Redesigning a minibinder against a Lactobacillaceae tyrosine phosphatase

The target is a protein-tyrosine-phosphatase from Lactobacillaceae, an enzyme of the class that removes phosphate from tyrosine; the chain used may be only one domain of it. Nothing described here was made or tested in a laboratory: the structures and the effects on binding are all computed.

Target sequence: MVDCKINPNAVRTKKISFLERNAQIIAEPQRLYKLVEDGGLAQVTATSLVGTFGDQVQRTAKEFVKCGLVQVVASDAHTLKNRGFAMTKAYEVLNEMNSKYPERFATNARDLLNGEQIDTGEIVMPRKQRKH
Starting binder: QLEAFRRALREALEDVLDLGLQIELIYPSEKDPSRVVRVDVSIKPVVDKNGKPMQEVTLTSGGRTKIVTASKKELRAASRKIADSFAKSVMAAQ

Predicted structure:
């Protein structure tokens, strides 16, 4: 006899990266909505939030945050010396958007690192961001 | 257990191929309920020795890595075989 073995700390999840710099996602942001609606988790890069890759990417990243479609902020691995600085600036941007975002994103990052479940909350259909 | 993991990995690989994203599959470990199996799936453009554009898909789990370089169309056609082979390798190491 085999009982259902439920691991209370384990979650089947797809963590999705590099969304806001992906031309297909920028052009059709509803694709991200579908992935998250189906149980995916998404991360946004710190450098995108602070504007390093331009205004369209930044606006796309902010839209995804406001719509509840991204759950963690990640550093860009190629900028090792600037990693901590970009993360600090990104959390300042999050705080300016909503004073509850910094703690929420930090808690999500800790839970994801530990393989624990993240509450995605309500999600909203995002708007496409124009190039200019 | 293996069949469910294979299907989850196939889906993640297909999403990567369709959208050009990086996906980390986080899947519960049967042997240790406090642990998870993590598989990172990524894609990047590369060129072959003749300068022909190709795609490089990388699957990584623990110390195991599988890299496949082919056209995007060829990768989609082989995606089931790639995912099943890697999933079998990962589960055999558990």

The starting design was a 94-residue minibinder. Its first strand (residues 22 to 28) lay along the target strand T13 to S17, with backbone hydrogen bonds from Q22 to the target's S17, E24 to K15 and I26 to T13. E24 also formed a salt bridge with the target's K15. From the first helix, E11 and D15 formed salt bridges with the target's R12 and K14, while L19 packed on the target's Q24 and R31. Y27 and P28 covered the target around A10 to R12. Below, "the template" means the best design so far, and every trial was built on it.

Trial 1. The changes were L21I and I26T. L21, in the loop before the strand, packed on the target's I16, L19 and N22; I26 paired with T13 through its backbone and packed on L112. The predicted outcome for binding was an improvement, and both changes entered the template. I21 kept only I16, while T26 added side-chain hydrogen bonds to T13. Threonine's polar group probably suits that spot better than a purely greasy side chain, though the two changes were not separated.

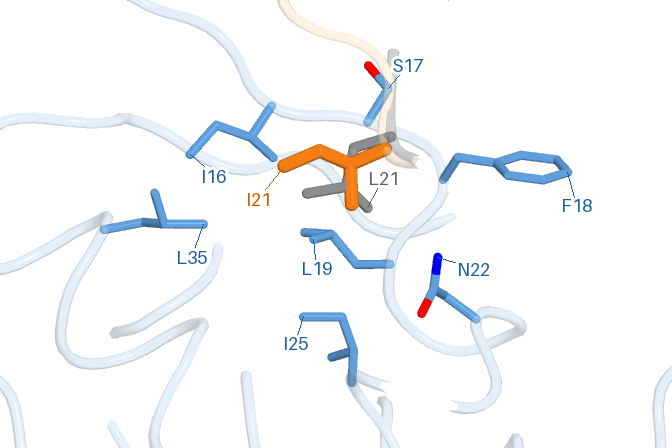
Close-up of L21I, with the old side chain gray, the new one orange and target residues including I16, L19 and N22 blue. Here and below, any dashes link polar atoms that lie close in one sampled model; the description keeps to bonds found in a majority of the models.

Trial 2. The changes were D15A, Q22E and Y27R. D15 held its salt bridge with the target's K14, Q22 paired with and packed on S17, and Y27 packed on N9 and A10. Together they seemed, by prediction, to hurt binding badly, and the template stayed as it was. The model settled on no trustworthy placement, so new contacts cannot be read. Alanine has no charge to offer K14, which may be part of the loss.

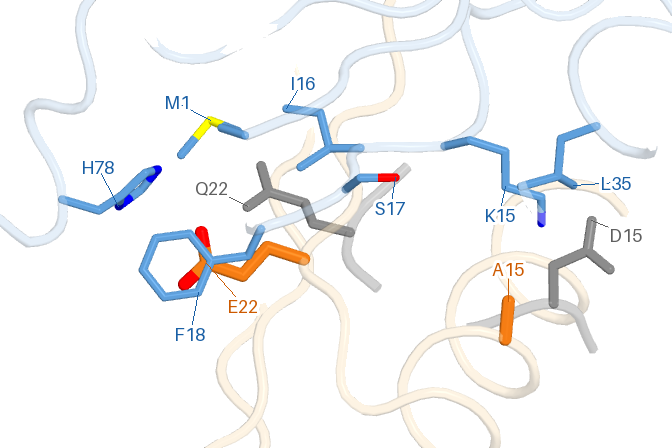
Close-up of Q22E and D15A, with target residues including K15, S17, F18 and L35.

Trial 3. The changes were A4N and Q22V. A4, in the loop before the first helix, made next to no contact with the target; Q22 paired with and packed on the target's S17. Here the pair raised predicted binding, and both were carried forward. V22 kept the backbone pairing and now packed on F18, a plausible match between two hydrophobic side chains. The binder also shifted, bringing I21 onto the target's I25 and Y27 onto R12, so the gain cannot be pinned on V22 alone.

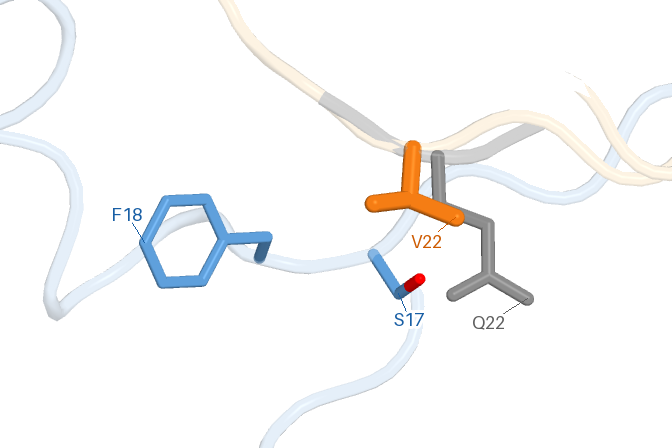
Close-up of Q22V beside the target's S17 and F18.

Trial 4. The changes were V22A and S34P. V22 paired with the target's S17 and packed on F18; S34, in a loop, only grazed N9. With both installed, the binder was predicted to be far inferior, and the template was kept. A22 retained the pairing and some packing on F18, but I21 lost I25 and L25 lost K14. Alanine's smaller side chain probably fills the site less well, though S34P may share the blame.

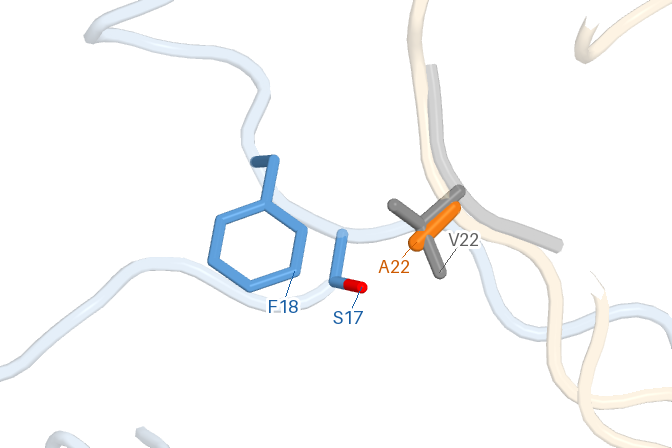
Close-up of V22A beside the target's S17 and F18.

Trial 5. The changes were E24P and L25A. E24 paired with the target's K15 through its backbone and formed a salt bridge with it; L25 packed on K14. The predicted outcome was a steep decline, so neither was kept. No reliable pose emerged. Proline lacks the backbone N-H that strands use for pairing, and it also removes the acid facing K15, so it is a likely contributor.

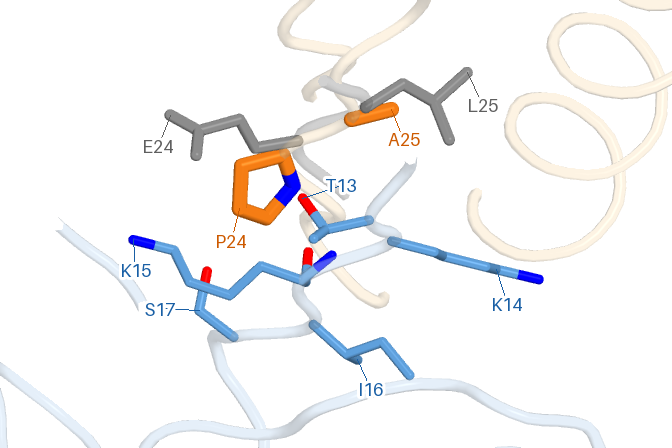
Close-up of E24P and L25A, the variant laid onto the earlier design's pose, with the target's T13 to S17.

Trial 6. The changes were L19I and E24Q. L19, at the end of the first helix, made a backbone hydrogen bond to the target's N22 and packed on R31 and L35; E24 held K15 by pairing and by charge. Together they seemed, in the model, to hurt binding severely, and the template stood. I19 kept the bond to N22 but packed on I25 instead. Q24 still hydrogen-bonded K15, yet a neutral side chain cannot form the salt bridge, which may explain some of the loss.

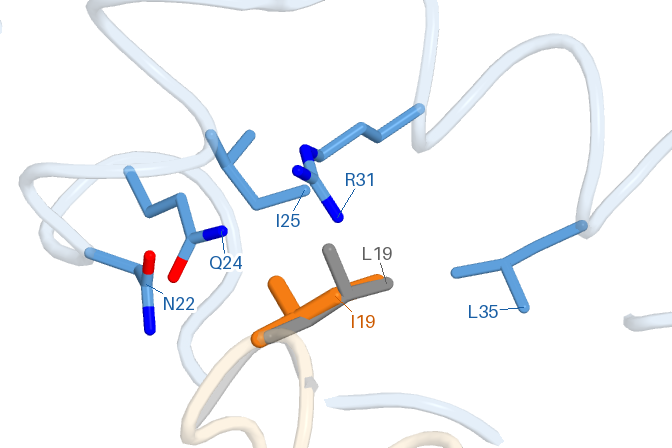
Close-up of L19I, with the target's N22, Q24, I25, R31 and L35.

Trial 7. The changes were P28A and P33H. P28, at the end of the strand, packed on the target's A10, V11 and R12; P33, in the following loop, had only slight contact with N9. Here the pair lowered predicted binding by a wide margin and was dropped. A28 gained a backbone hydrogen bond to V11 but packed on V11 alone, and H33 found no lasting contact. The smaller alanine probably covers too little of this patch.

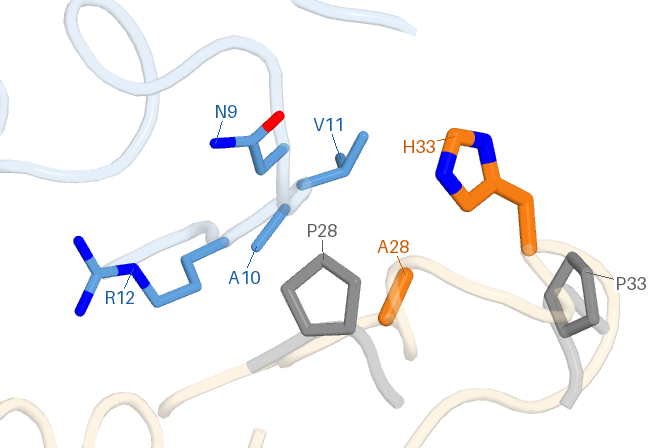
Close-up of P28A and P33H, with the target's N9, A10, V11 and R12.

Trial 8. The changes were E3P, D15E and E30R. D15 formed the salt bridge with the target's K14, while E3 and E30, both in loops, had no stable contact with the target. With all three installed, the binder was predicted to be inferior, and the template did not change. E15 kept the salt bridge and added packing on L35, as its longer side chain might allow. Elsewhere, I21 lost I25, Y27 lost R12 and P28 lost V11. The contacts do not show which change was responsible.

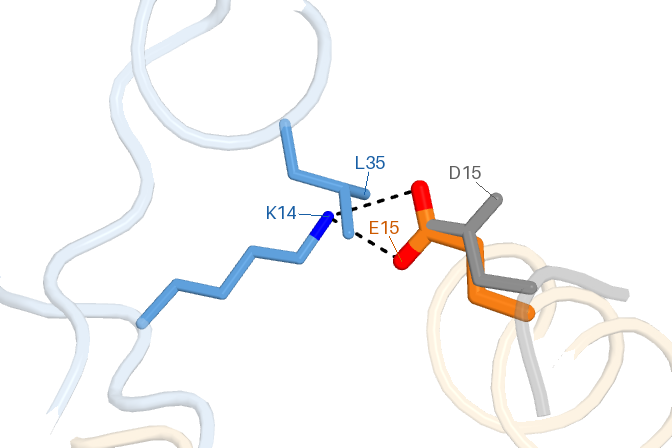
Close-up of D15E beside the target's K14 and L35.

Trial 9. The changes were V22E and Y27Q. V22 paired with the target's S17 and packed on F18; Y27 packed on R12 and hydrogen-bonded it. The predicted outcome for binding was a large decline, and the template was retained. E22 kept its contacts with S17 and F18, but Q27 moved to A10, and P28 came away from V11. Glutamine has no aromatic ring to lay against R12, a possible reason for the loss.

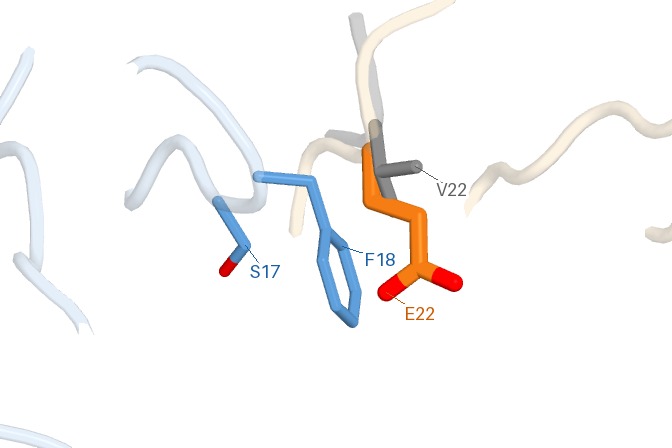
Close-up of V22E beside the target's S17 and F18.

Trial 10. The changes were E3P, R6Y and D15E. E3 and R6, the latter in the first helix, had no steady contact with the target; D15 formed its salt bridge with K14. The set seemed, by prediction, to help binding, and all three joined the template. E15 again held K14 and packed on L35, although V22 lost F18 and E24 lost its salt bridge with K15. Trial 8 shared E3P and D15E but carried E30R in place of R6Y, so the difference lies in those two positions. Neither touches the target, and the contacts do not say why they matter.

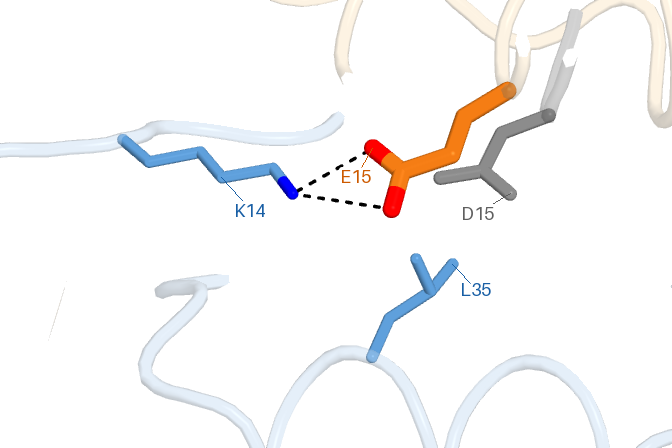
Close-up of D15E beside the target's K14 and L35.

Trial 11. The single change was P3N. P3, near the start of the chain, had no stable contact with the target. Here P3N lowered predicted binding, and P3 stayed. N3 made no contact either, while E24 regained its salt bridge with K15, so the contacts do not explain the result. Proline may help by stiffening the loop.

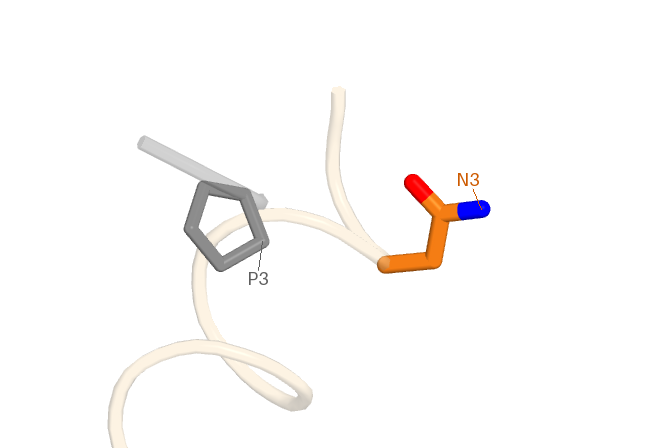
Close-up of P3N, the old binder laid onto the new pose, with no target residue close enough to be drawn.

Trial 12. The changes were I21T and A93Y. I21 packed on the target's I16 and I25; A93, in the last helix, touched nothing on the target. With both installed, the binder was expected to be inferior, and the template was unchanged. T21 kept I16 but lost I25, and Y93 made no contact. Threonine is less hydrophobic than isoleucine, which probably suits this greasy pocket less well.

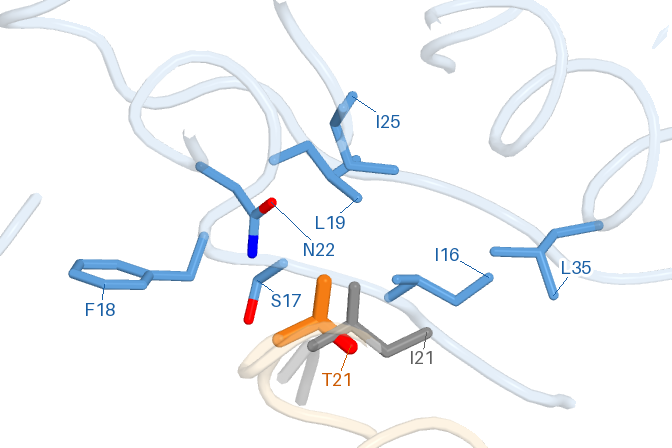
Close-up of I21T, with target residues including I16, L19, N22 and I25.

Trial 13. The changes were N4F and E24V. N4 made only marginal contact with the target's N9; E24 paired with and packed on K15. The predicted outcome was a severe decline, and both were discarded. The model gave no dependable pose. Valine brings no charge to K15, a likely handicap, but N4F was never tested apart from it.

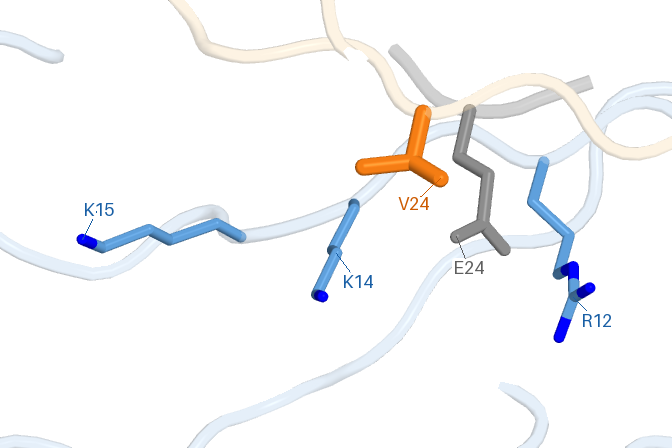
Close-up of E24V, with the target's R12, K14 and K15.

Trial 14. The single change was M91E. M91, in the last helix, lay near the target's P8 with little real contact. The change seemed, in the model, to help binding, and E91 was carried forward. It touched nothing on the target. The binder shifted, and E24 regained its salt bridge with K15, while T26 lost its side-chain bond to T13 and R38 its bond to the backbone of L113. The direct contacts of E91 do not explain the gain; a charged residue may simply suit an exposed position better than methionine.

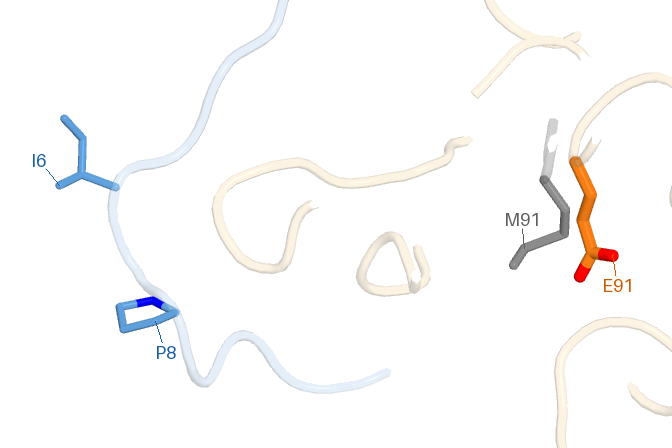
Close-up of M91E, with the target's I6 and P8.

Trial 15. The changes were P3Y and L25V. P3 now made a backbone hydrogen bond to the target's R12, and L25 packed on K14. Here the pair lowered predicted binding drastically, leaving the template in place. No pose could be trusted, so the new contacts are unknown. Valine is shorter than leucine and may reach K14 less well, but the bulky tyrosine could equally be at fault.

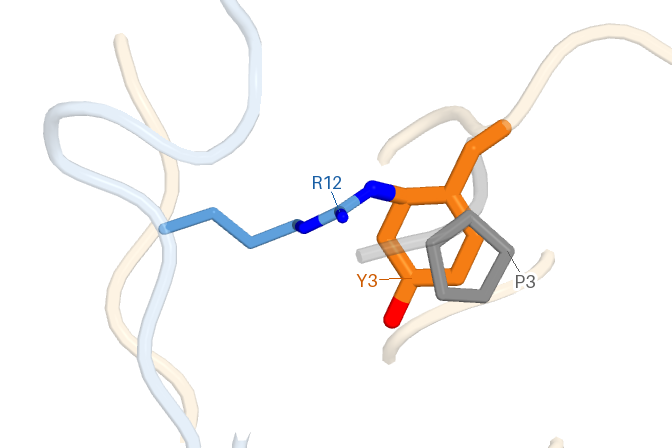
Close-up of P3Y beside the target's R12.

Trial 16. The changes were G20S, I23L and Y27W. G20 made a backbone hydrogen bond to the target's N22, I23 packed on K14, and Y27 packed on R12. With these installed, the binder was predicted to be far inferior, and none was kept. The model again found no reliable placement. Tryptophan is larger than tyrosine and may not fit the same space, though any of the three could be to blame.

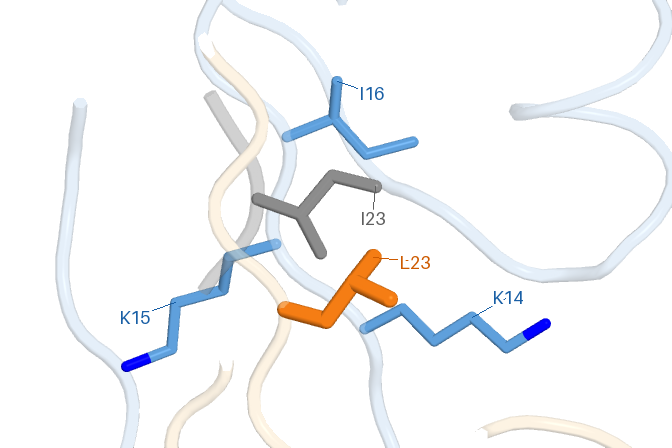
Close-up of I23L, with the target's K14, K15 and I16.

Trial 17. The changes were Q1L and E24K. Q1, at the start of the chain, lay close to the target's E37 and G39 but barely made contact; E24 paired with K15 and formed the salt bridge. The predicted outcome for binding was a marked decline, and the template remained. No trustworthy pose came out. Lysine carries the same positive charge as K15, so repulsion is a likely cause.

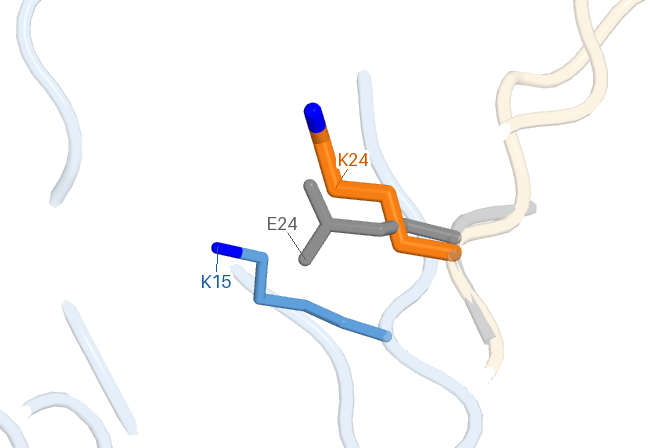
Close-up of E24K beside the target's K15.

Trial 18. The changes were L2F, E24A and V37Y. L2 made a backbone hydrogen bond to the target's R12 and packed on R12, T13, K14 and G39; E24 paired with K15 and formed the salt bridge; V37, in the second strand, had no contact. Together they seemed, by prediction, to hurt binding, and the template was not replaced. A24 kept the pairing and some packing but not the salt bridge, and F2 lost touch with the target. The missing charge at 24 probably contributed.

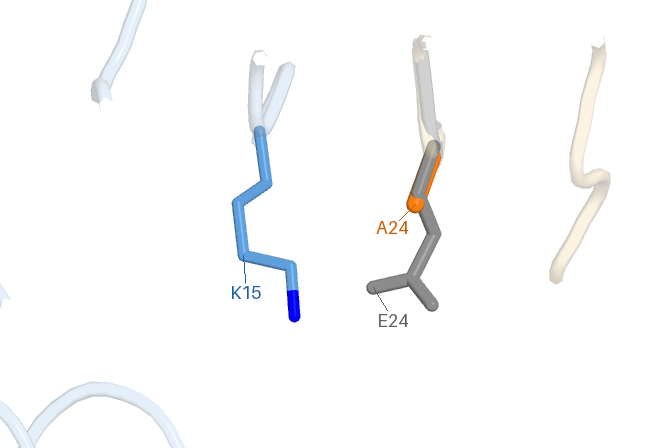
Close-up of E24A beside the target's K15.

The best design overall was therefore the template from trial 14, predicted to be far better than the start. It carries E3P, A4N, R6Y, D15E, L21I, Q22V, I26T and M91E.

Final binder: QLPNFYRALREALEEVLDLGIVIELTYPSEKDPSRVVRVDVSIKPVVDKNGKPMQEVTLTSGGRTKIVTASKKELRAASRKIADSFAKSVEAAQ

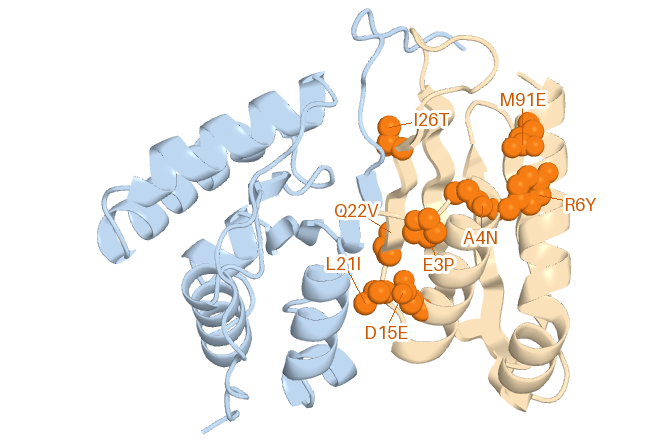
The whole final complex, target pale blue and binder pale orange, with the side chains that differ from the start shown as orange spheres.

What this target wants from a binder, as far as the predictions go, is a strand laid along T13 to S17 with acids facing its basic residues. Position 24 favors glutamate against the target's K15: proline, glutamine, valine, lysine and alanine all came with declines, though always alongside other changes. Position 15 favors an acid for K14. Aspartate and glutamate both form the salt bridge, and glutamate also reaches L35.

Around the strand, the predictions favor isoleucine at 21, against I16 and I25, and valine at 22, near S17 and F18. Leucine at 19 and 25, isoleucine at 23 and proline at 28 are best left alone, since every set that replaced one of them fell sharply. Position 27 favors tyrosine over R12. Arginine, glutamine and even tryptophan appeared only in losing sets, so an aromatic ring may not be enough by itself.

Two preferences away from the main contacts rest on single changes: proline over asparagine at 3, and glutamate over methionine at 91. What to avoid is neutral or positive side chains facing K15, proline within the pairing strand, and trust in any one contact as a guide, since P3N restored a salt bridge and was still predicted to bind less well.